Side-chain swaps in an antibody Fv against an archaeal AsnC-type protein

A cysteine near the end of a helix marked the site studied here, amid glutamates, arginines and small nonpolar patches. The target was an archaeal HTH AsnC-type domain-containing protein, and the binder was an antibody Fv. Nothing was tested at the bench: all structures and outcomes came from computation.

Target sequence: MMDDIDERILQALKENARMTYVDIGRAVGLSEGAVRNRIQALLDSGVIRRFTIEVATSVRVRALIMISVDPSTPTHAVSEAVGRMKVVERIYEITGEYDIAAVVASPSIEGVNRCIEEIRCIEGVERTNTMIVLRTL

Starting design: VH: QVQLQQSGPELEKPGASVKISCKASGYTFTRFNMNWVKQSHGKSLEWIGLIDPRDGETSYNQKFRGKATLTVDKSSSTAYMDLLSLTSEDSAVYFCARTQKVLLTFSYWGSGTPVTVSS VL: DIELTQSPAIMSASPGEKVTMTCSASSSVKGIHWYQQKSGTSPKRWIYDTSVLSSGVPGRFSGSGSGNSYSLTISSVEAEDDATYYCQQGEDDIITFGSGTKVEIK

A model of the two together, with the target as the first chain:
Amino acid sequence: MMDDIDERILQALKENARMTYVDIGRAVGLSEGAVRNRIQALLDSGVIRRFTIEVATSVRVRALIMISVDPSTPTHAVSEAVGRMKVVERIYEITGEYDIAAVVASPSIEGVNRCIEEIRCIEGVERTNTMIVLRTL
Amino acid sequence: QVQLQQSGPELEKPGASVKISCKASGYTFTRFNMNWVKQSHGKSLEWIGLIDPRDGETSYNQKFRGKATLTVDKSSSTAYMDLLSLTSEDSAVYFCARTQKVLLTFSYWGSGTPVTVSS
Amino acid sequence: DIELTQSPAIMSASPGEKVTMTCSASSSVKGIHWYQQKSGTSPKRWIYDTSVLSSGVPGRFSGSGSGNSYSLTISSVEAEDDATYYCQQGEDDIITFGSGTKVEIK
């Protein structure tokens, strides 16, 4: 169960994950030890999944791959298979003309092409439509 | 229809080598990995390794390094496995089986090639 | 390598009975695939990605599980289900199989 103090700790960490437990405690009215215990509890419960970094990369070709799935195949089975590919950064199961949208990134156009070919070989994939990202703003 | 047609039974002496084949039809050979699987006397299945027919890249189960060598001939859509320095422990049925490059599940299997090693 | 332990090794069932067999992984996996093998034939993929039935597999079969514990269930066995069932995983591009569960139908 998450209370108001836990929410404030999470907000502080979302803004700066390197904020010290002392500084978080000062912001939320808790001791360093109390903050540490609450953060550990949030990790143990899975509310905090992991700490990670966001990097700016300049040497990658990014694409949006739209995927339609045969009606006899569970969409989730296809999206899980797509998600195993290392070049896939994110997957959305969507409504409309397509069933899955995948964001992929590769050092080269050839890598994006290989990814498309591999996706088209996944059991249940009917069609793909790929848009190369020209710029990320 | 996808078919994996394997070469016939082999009877060999200890110390010999054998090369067995798996001819693929009904799909684009280079788009899927070809795998080999050993089954001894109806016991559990052991994965030997796979080969990517596009570039010939292989991956082996550590237990079979030095024992098995996987190759392909793209022009005939045929995969091969060489078993070296045969012993009685190599007596088994050997299957080829296809996997997608993304999901390692064996959707199609060959008929199996029995190999018997006896003196 | 991830070991897969299947239980039981052998079971007997009468037509109409519910049968459940298990596959335990030595460490967590994202999914398990199941194969049916009848005597003298090649294995056939039966269930893939834990719960997806392969084409032509009767609806009395189901698969479930997560983490390191998985099962295959036959809701009402039929004589044609007499076979050995193997589980398989492919985590980190290393493929391993379970030792099999032989189902004998009386």

Binder residues are labelled VH or VL and numbered sequentially along each chain, and unlabelled residues belong to the target. Each variant was built on, and compared with, the best design so far, called the incumbent.

(1) VH Arg54His replaced a CDR-H2 arginine that formed a salt bridge with Glu117 while lying near the like-charged Arg114. The variant was less likely to bind, by the model. It could not be placed reliably on the target. Histidine, shorter and mostly neutral, would probably not sustain the bridge, although no structure confirmed this as the cause.

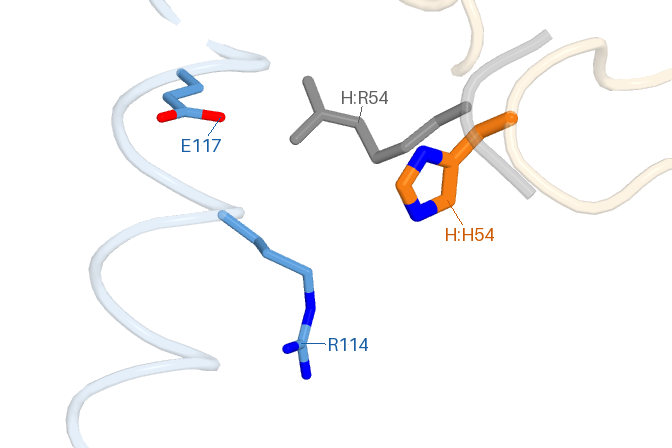
VH Arg54His beside Arg114 and Glu117, with the old side chain in gray, the new one in orange and target residues in blue. Throughout, dashed lines are the polar contacts of just the one model drawn; the text follows the consensus of the predictions, so the two can differ.

(2) VH Gln100Tyr changed a CDR-H3 residue that rested against Ile122. A large predicted loss followed. No dependable binding arrangement emerged, and the long phenolic side chain may have been too bulky for the space.

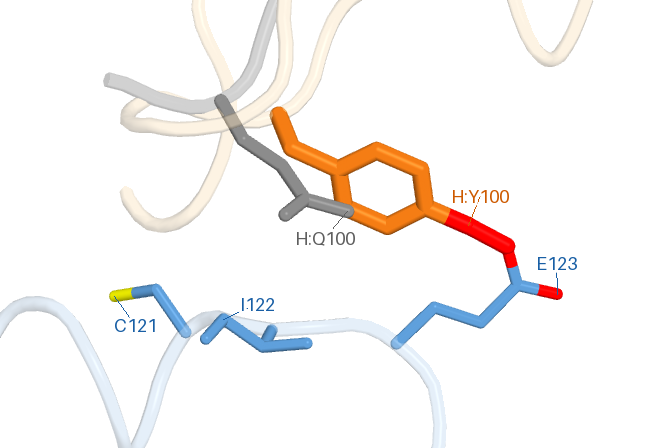
VH Gln100Tyr with Cys121, Ile122 and Glu123.

(3) VH Phe32Leu + VH Leu103Lys + VL Asp49Ile altered a ring lying against Cys121, a leucine against Arg84 and an aspartate close to Glu80. The combination came out far behind in the prediction, and its placement was uncertain. A lysine near Arg84 could have been repelled, but none of the swaps was tested alone.

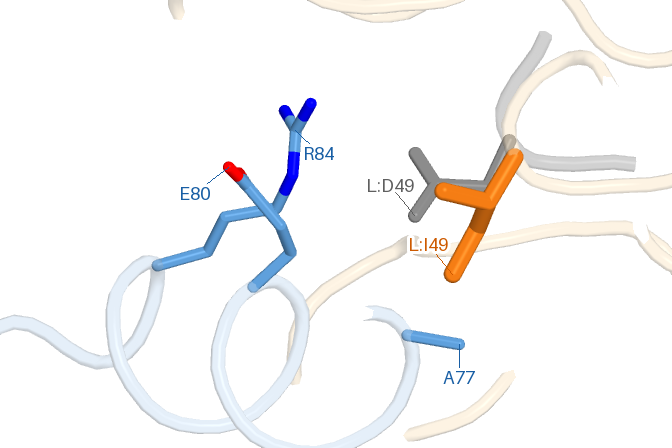
VL Asp49Ile with Ala77, Glu80 and Arg84.

(4) VH Phe32Leu + VH Val102Ile + VL Asp49Trp revisited the neighbors of Cys121 and Glu80 and enlarged a valine that touched Met85, Glu118 and Ile122. This variant was expected to be a weaker binder. Again there were no trustworthy contacts to read. VH Phe32Leu was common to this variant and the previous one, which made it a suspect without proving it responsible.

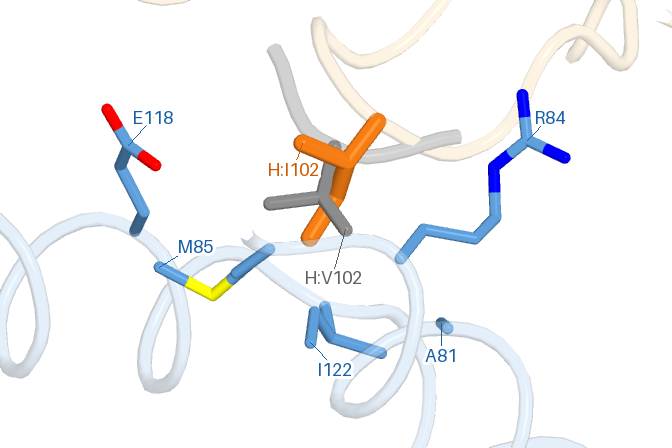
VH Val102Ile with Ala81, Arg84, Met85, Glu118 and Ile122.

(5) VH Thr99Ser + VH Gln100His + VH Ser107Lys lay wholly within CDR-H3, where the glutamine touched Ile122 and the other two residues had no stable contact. The result was a large predicted gain, and all three swaps were carried into the new incumbent. VH His100 hydrogen-bonded to the Glu118 backbone and fitted against Glu118, Cys121 and Ile122. VH Lys107 formed a salt bridge with Glu123, VH Ser99 stayed out of contact, and VH Val102 let go of Ile122. A compact polar ring may have fitted where tyrosine had not, and the lysine complemented an acidic loop residue, but their contributions could not be separated.

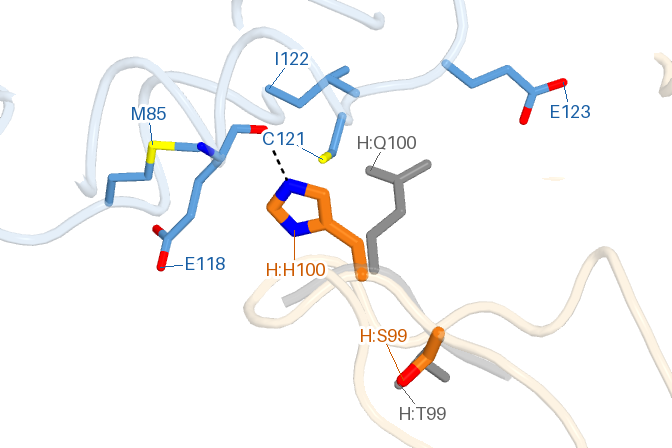
VH Gln100His and VH Thr99Ser with Met85, Glu118, Cys121, Ile122 and Glu123.

(6) VL Tyr48Val shortened a framework residue that leaned on Glu123. The model rated this variant much less likely to bind and offered no reliable complex. A short, branched side chain probably could not replace the flat surface of the ring.

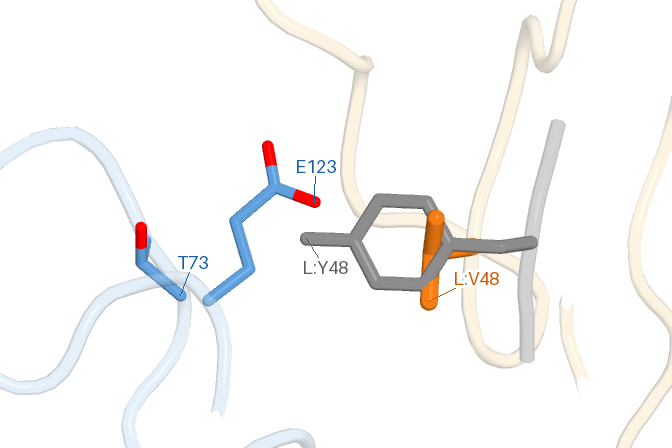
VL Tyr48Val with Thr73 and Glu123.

(7) VL Tyr48His put a smaller ring in place of the same neighbor of Glu123. The prediction was essentially unchanged, and the incumbent stayed. The histidine only grazed Glu123, while VH Leu103 gained contact with Ile122. Alongside the valine result, this suggested that a ring mattered more than close contact with the glutamate.

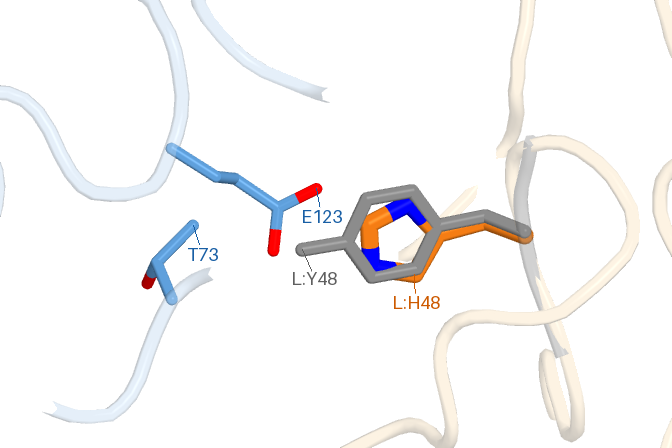
VL Tyr48His with Thr73 and Glu123.

(8) VL Asp49Tyr replaced the CDR-L2 aspartate whose negative charge sat near that of Glu80. It came out ahead in the prediction and became the incumbent. The tyrosine lay across Glu80, Ala81 and Arg84. Elsewhere, VH Leu103 reached Ile122, VH Lys107 settled against Glu123 and VL Val52 met Ala77, while VL Tyr48 left Glu123. The swap probably both relieved repulsion and covered a helix face formed by alanine and the nonpolar stems of charged side chains.

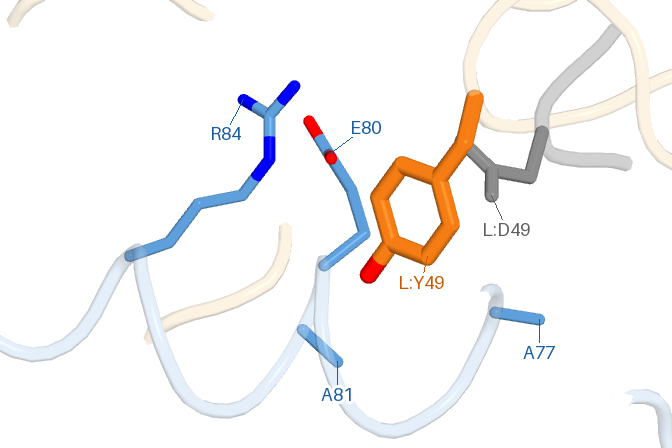
VL Asp49Tyr with Ala77, Glu80, Ala81 and Arg84.

(9) VL Tyr48Trp enlarged the framework ring, which now rested on Ala77. A predicted loss resulted. The tryptophan touched Thr73 and Glu123, VL Tyr49 gained Ala77, and VH Val102 gained Met85. However, VH Leu103 lost Arg84 and Ile122, and VH Lys107 no longer nestled against Glu123. The larger ring may have crowded CDR-H3 out of its fit.

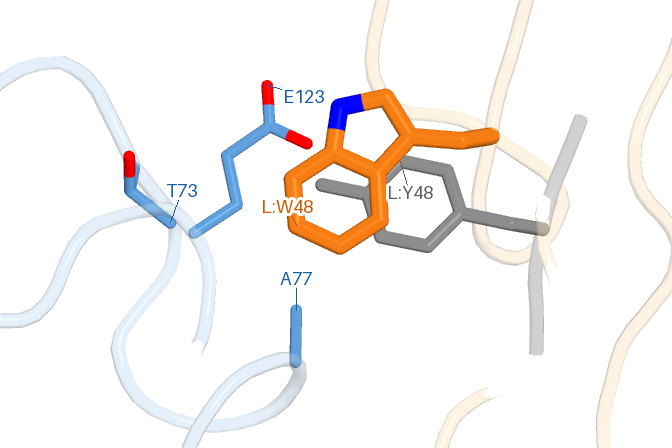
VL Tyr48Trp with Thr73, Ala77 and Glu123.

(10) VH Arg54Ser + VL Gly31Asp + VL Tyr49Phe changed the arginine bridged to Glu117, a glycine that brushed Arg84, and the tyrosine covering Glu80, Ala81 and Arg84. The variant finished about level in the prediction and was not adopted. The serine made no lasting contact, the aspartate formed a salt bridge with Arg84, and the phenylalanine kept Glu80 and Ala81 but not Arg84. VH His100 picked up Met85, and VH Val102 picked up Met85 and Glu118. These additions may have offset the losses; the Glu117 bridge appeared dispensable in this setting.

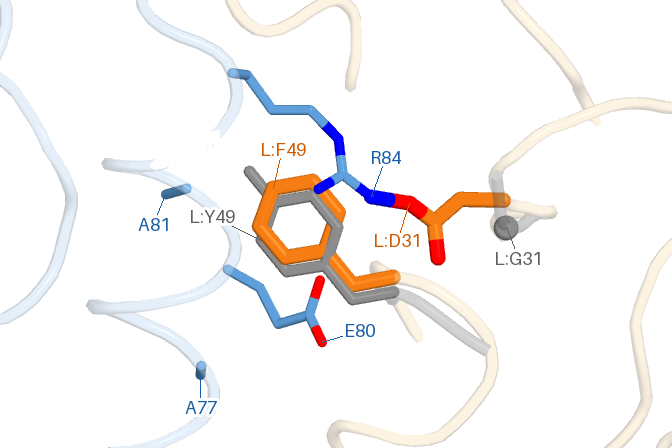
VL Tyr49Phe and VL Gly31Asp with Ala77, Glu80, Ala81 and Arg84.

(11) VL Glu91Lys reversed a CDR-L3 charge that had only fleeting contact with Arg84. The model expected a much weaker binder. The lysine found no stable partner and the Fv shifted. VH Arg31 left Cys121 and took over the Glu117 bridge from VH Arg54, which moved near Arg114, while VH Val102 replaced VH Leu103 on Ala81. The glutamate may have helped orient the Fv through longer-range attraction to Arg84, which a lysine would turn into repulsion.

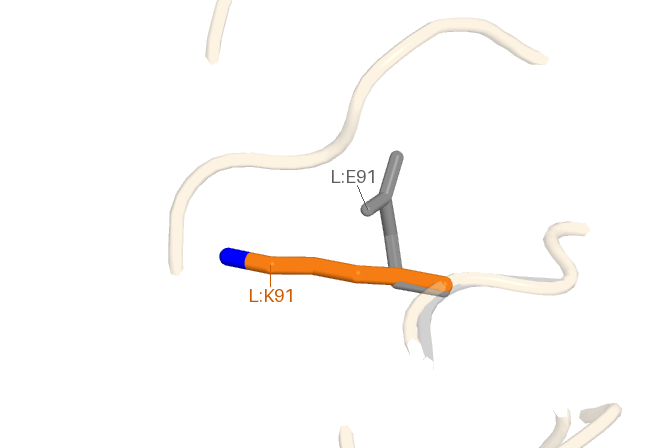
VL Glu91Lys, with the old binder overlaid on the new pose and no target residue near enough to draw.

(12) VH Arg31Ile exchanged a CDR-H1 residue lying against Cys121. This variant came out behind in the prediction. The isoleucine still touched Cys121, but the Fv moved: VH Arg54 traded Glu117 for proximity to Arg114, and VH Leu103 lost Ala81 and Arg84. VH Lys101 gained a salt bridge with Glu118, and VH Val102 reached Ala81. The arginine's charge may have helped position the Fv near the target's glutamates, something nonpolar contact alone could not do.

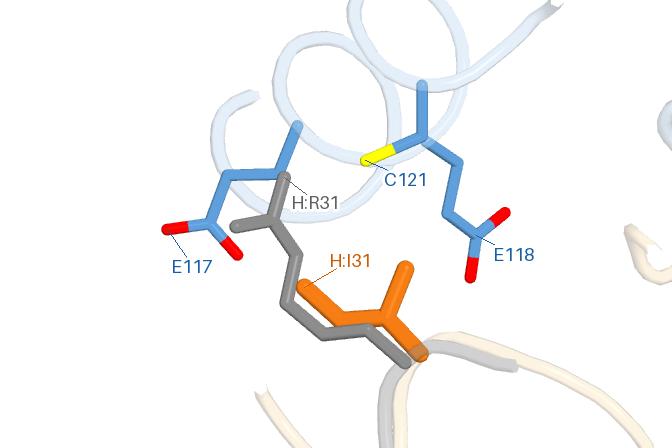
VH Arg31Ile with Glu117, Glu118 and Cys121, the old binder overlaid on the new pose.

(13) VH Gly56Arg added a long, charged side chain at a CDR-H2 position with no regular target contact. Predicted binding hardly changed, and the incumbent was kept. Although VH Val102 gained Met85, the arginine itself engaged nothing and was probably too remote to matter.

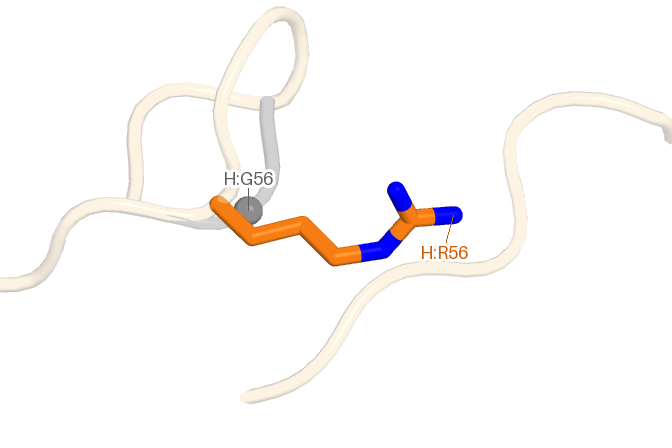
VH Gly56Arg, with no target residue near enough to draw.

(14) VH Leu103Tyr replaced the leucine seated against Ala81, Arg84 and Ile122. By the model, the variant was less likely to bind. The tyrosine kept Ala81 and Ile122 and hydrogen-bonded to the Glu123 backbone, and VH Val102 gained Met85. Yet VL Tyr49 lost Glu80 and Arg84, VL Val52 lost Ala77, and VH Arg54 approached Arg114. The added bulk seemed to lift CDR-L2 from the helix, at a cost the hydrogen bond did not repay.

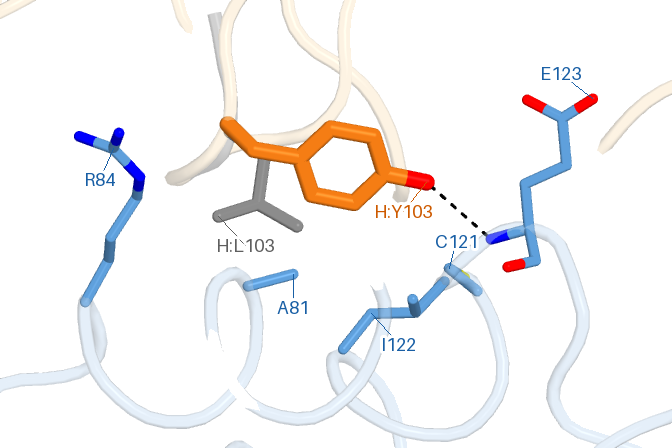
VH Leu103Tyr with Ala81, Arg84, Cys121, Ile122 and Glu123.

(15) VH Arg54Lys + VH Leu103Tyr + VL Tyr48Met changed the partner of Glu117, the leucine on Ala81, Arg84 and Ile122, and the ring on Ala77. The predicted loss was large, and no credible placement was found. VH Leu103Tyr had already been unfavorable alone. Removing the VL ring may have compounded it, but the separate effects of the other swaps were unknown.

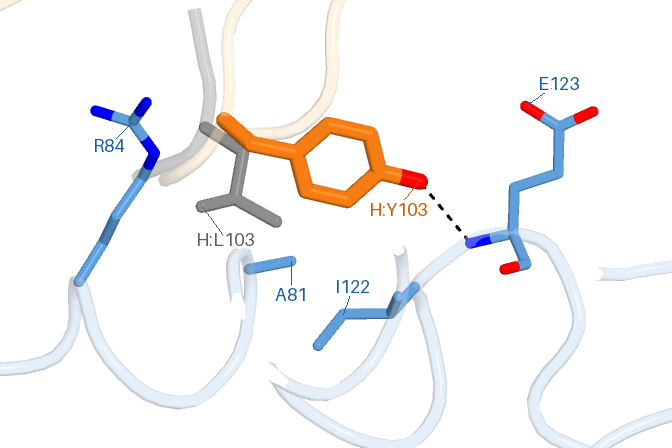
VH Leu103Tyr with Ala81, Arg84, Ile122 and Glu123.

The best design overall was variant 8, carrying VH Thr99Ser + VH Gln100His + VH Ser107Lys + VL Asp49Tyr. It came out far ahead of the start in the prediction, although its interface was modelled with only moderate confidence.

Final design: VH: QVQLQQSGPELEKPGASVKISCKASGYTFTRFNMNWVKQSHGKSLEWIGLIDPRDGETSYNQKFRGKATLTVDKSSSTAYMDLLSLTSEDSAVYFCARSHKVLLTFKYWGSGTPVTVSS VL: DIELTQSPAIMSASPGEKVTMTCSASSSVKGIHWYQQKSGTSPKRWIYYTSVLSSGVPGRFSGSGSGNSYSLTISSVEAEDDATYYCQQGEDDIITFGSGTKVEIK

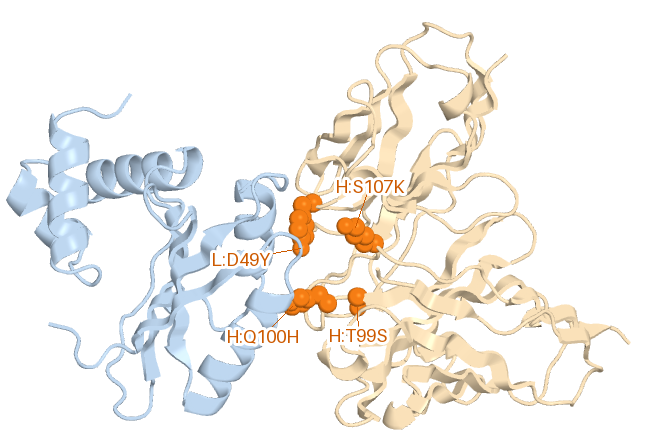
The final complex, with the target in pale blue, the binder in pale orange and side chains that differ from the start as orange spheres.

The predictions favored a binder that covered the helix face from Ala77 to Arg84 while gripping the stretch from Glu117 to Glu123. On the first, they favored tyrosine over aspartate at VL 49, leucine at VH 103 bridging across to Ile122, and a modest ring, tyrosine or histidine, at VL 48. On the second, the preferred design paired VH His100, bonded to the Glu118 backbone, with VH Lys107, which joined VL Arg45 in salt bridges to Glu123; those swaps were supported only as a group with VH Ser99. It also kept VH Arg31 and VH Phe32 against Cys121, VH Arg54 at Glu117, and the acidic VL Glu91 near Arg84. The predictions disfavored negative charge beside Glu80, lysine at VL 91, isoleucine at VH 31, histidine at VH 54, valine or tryptophan at VL 48, and tyrosine at VH 100 or VH 103. Added contacts were of little value when they came at the expense of neighboring ones.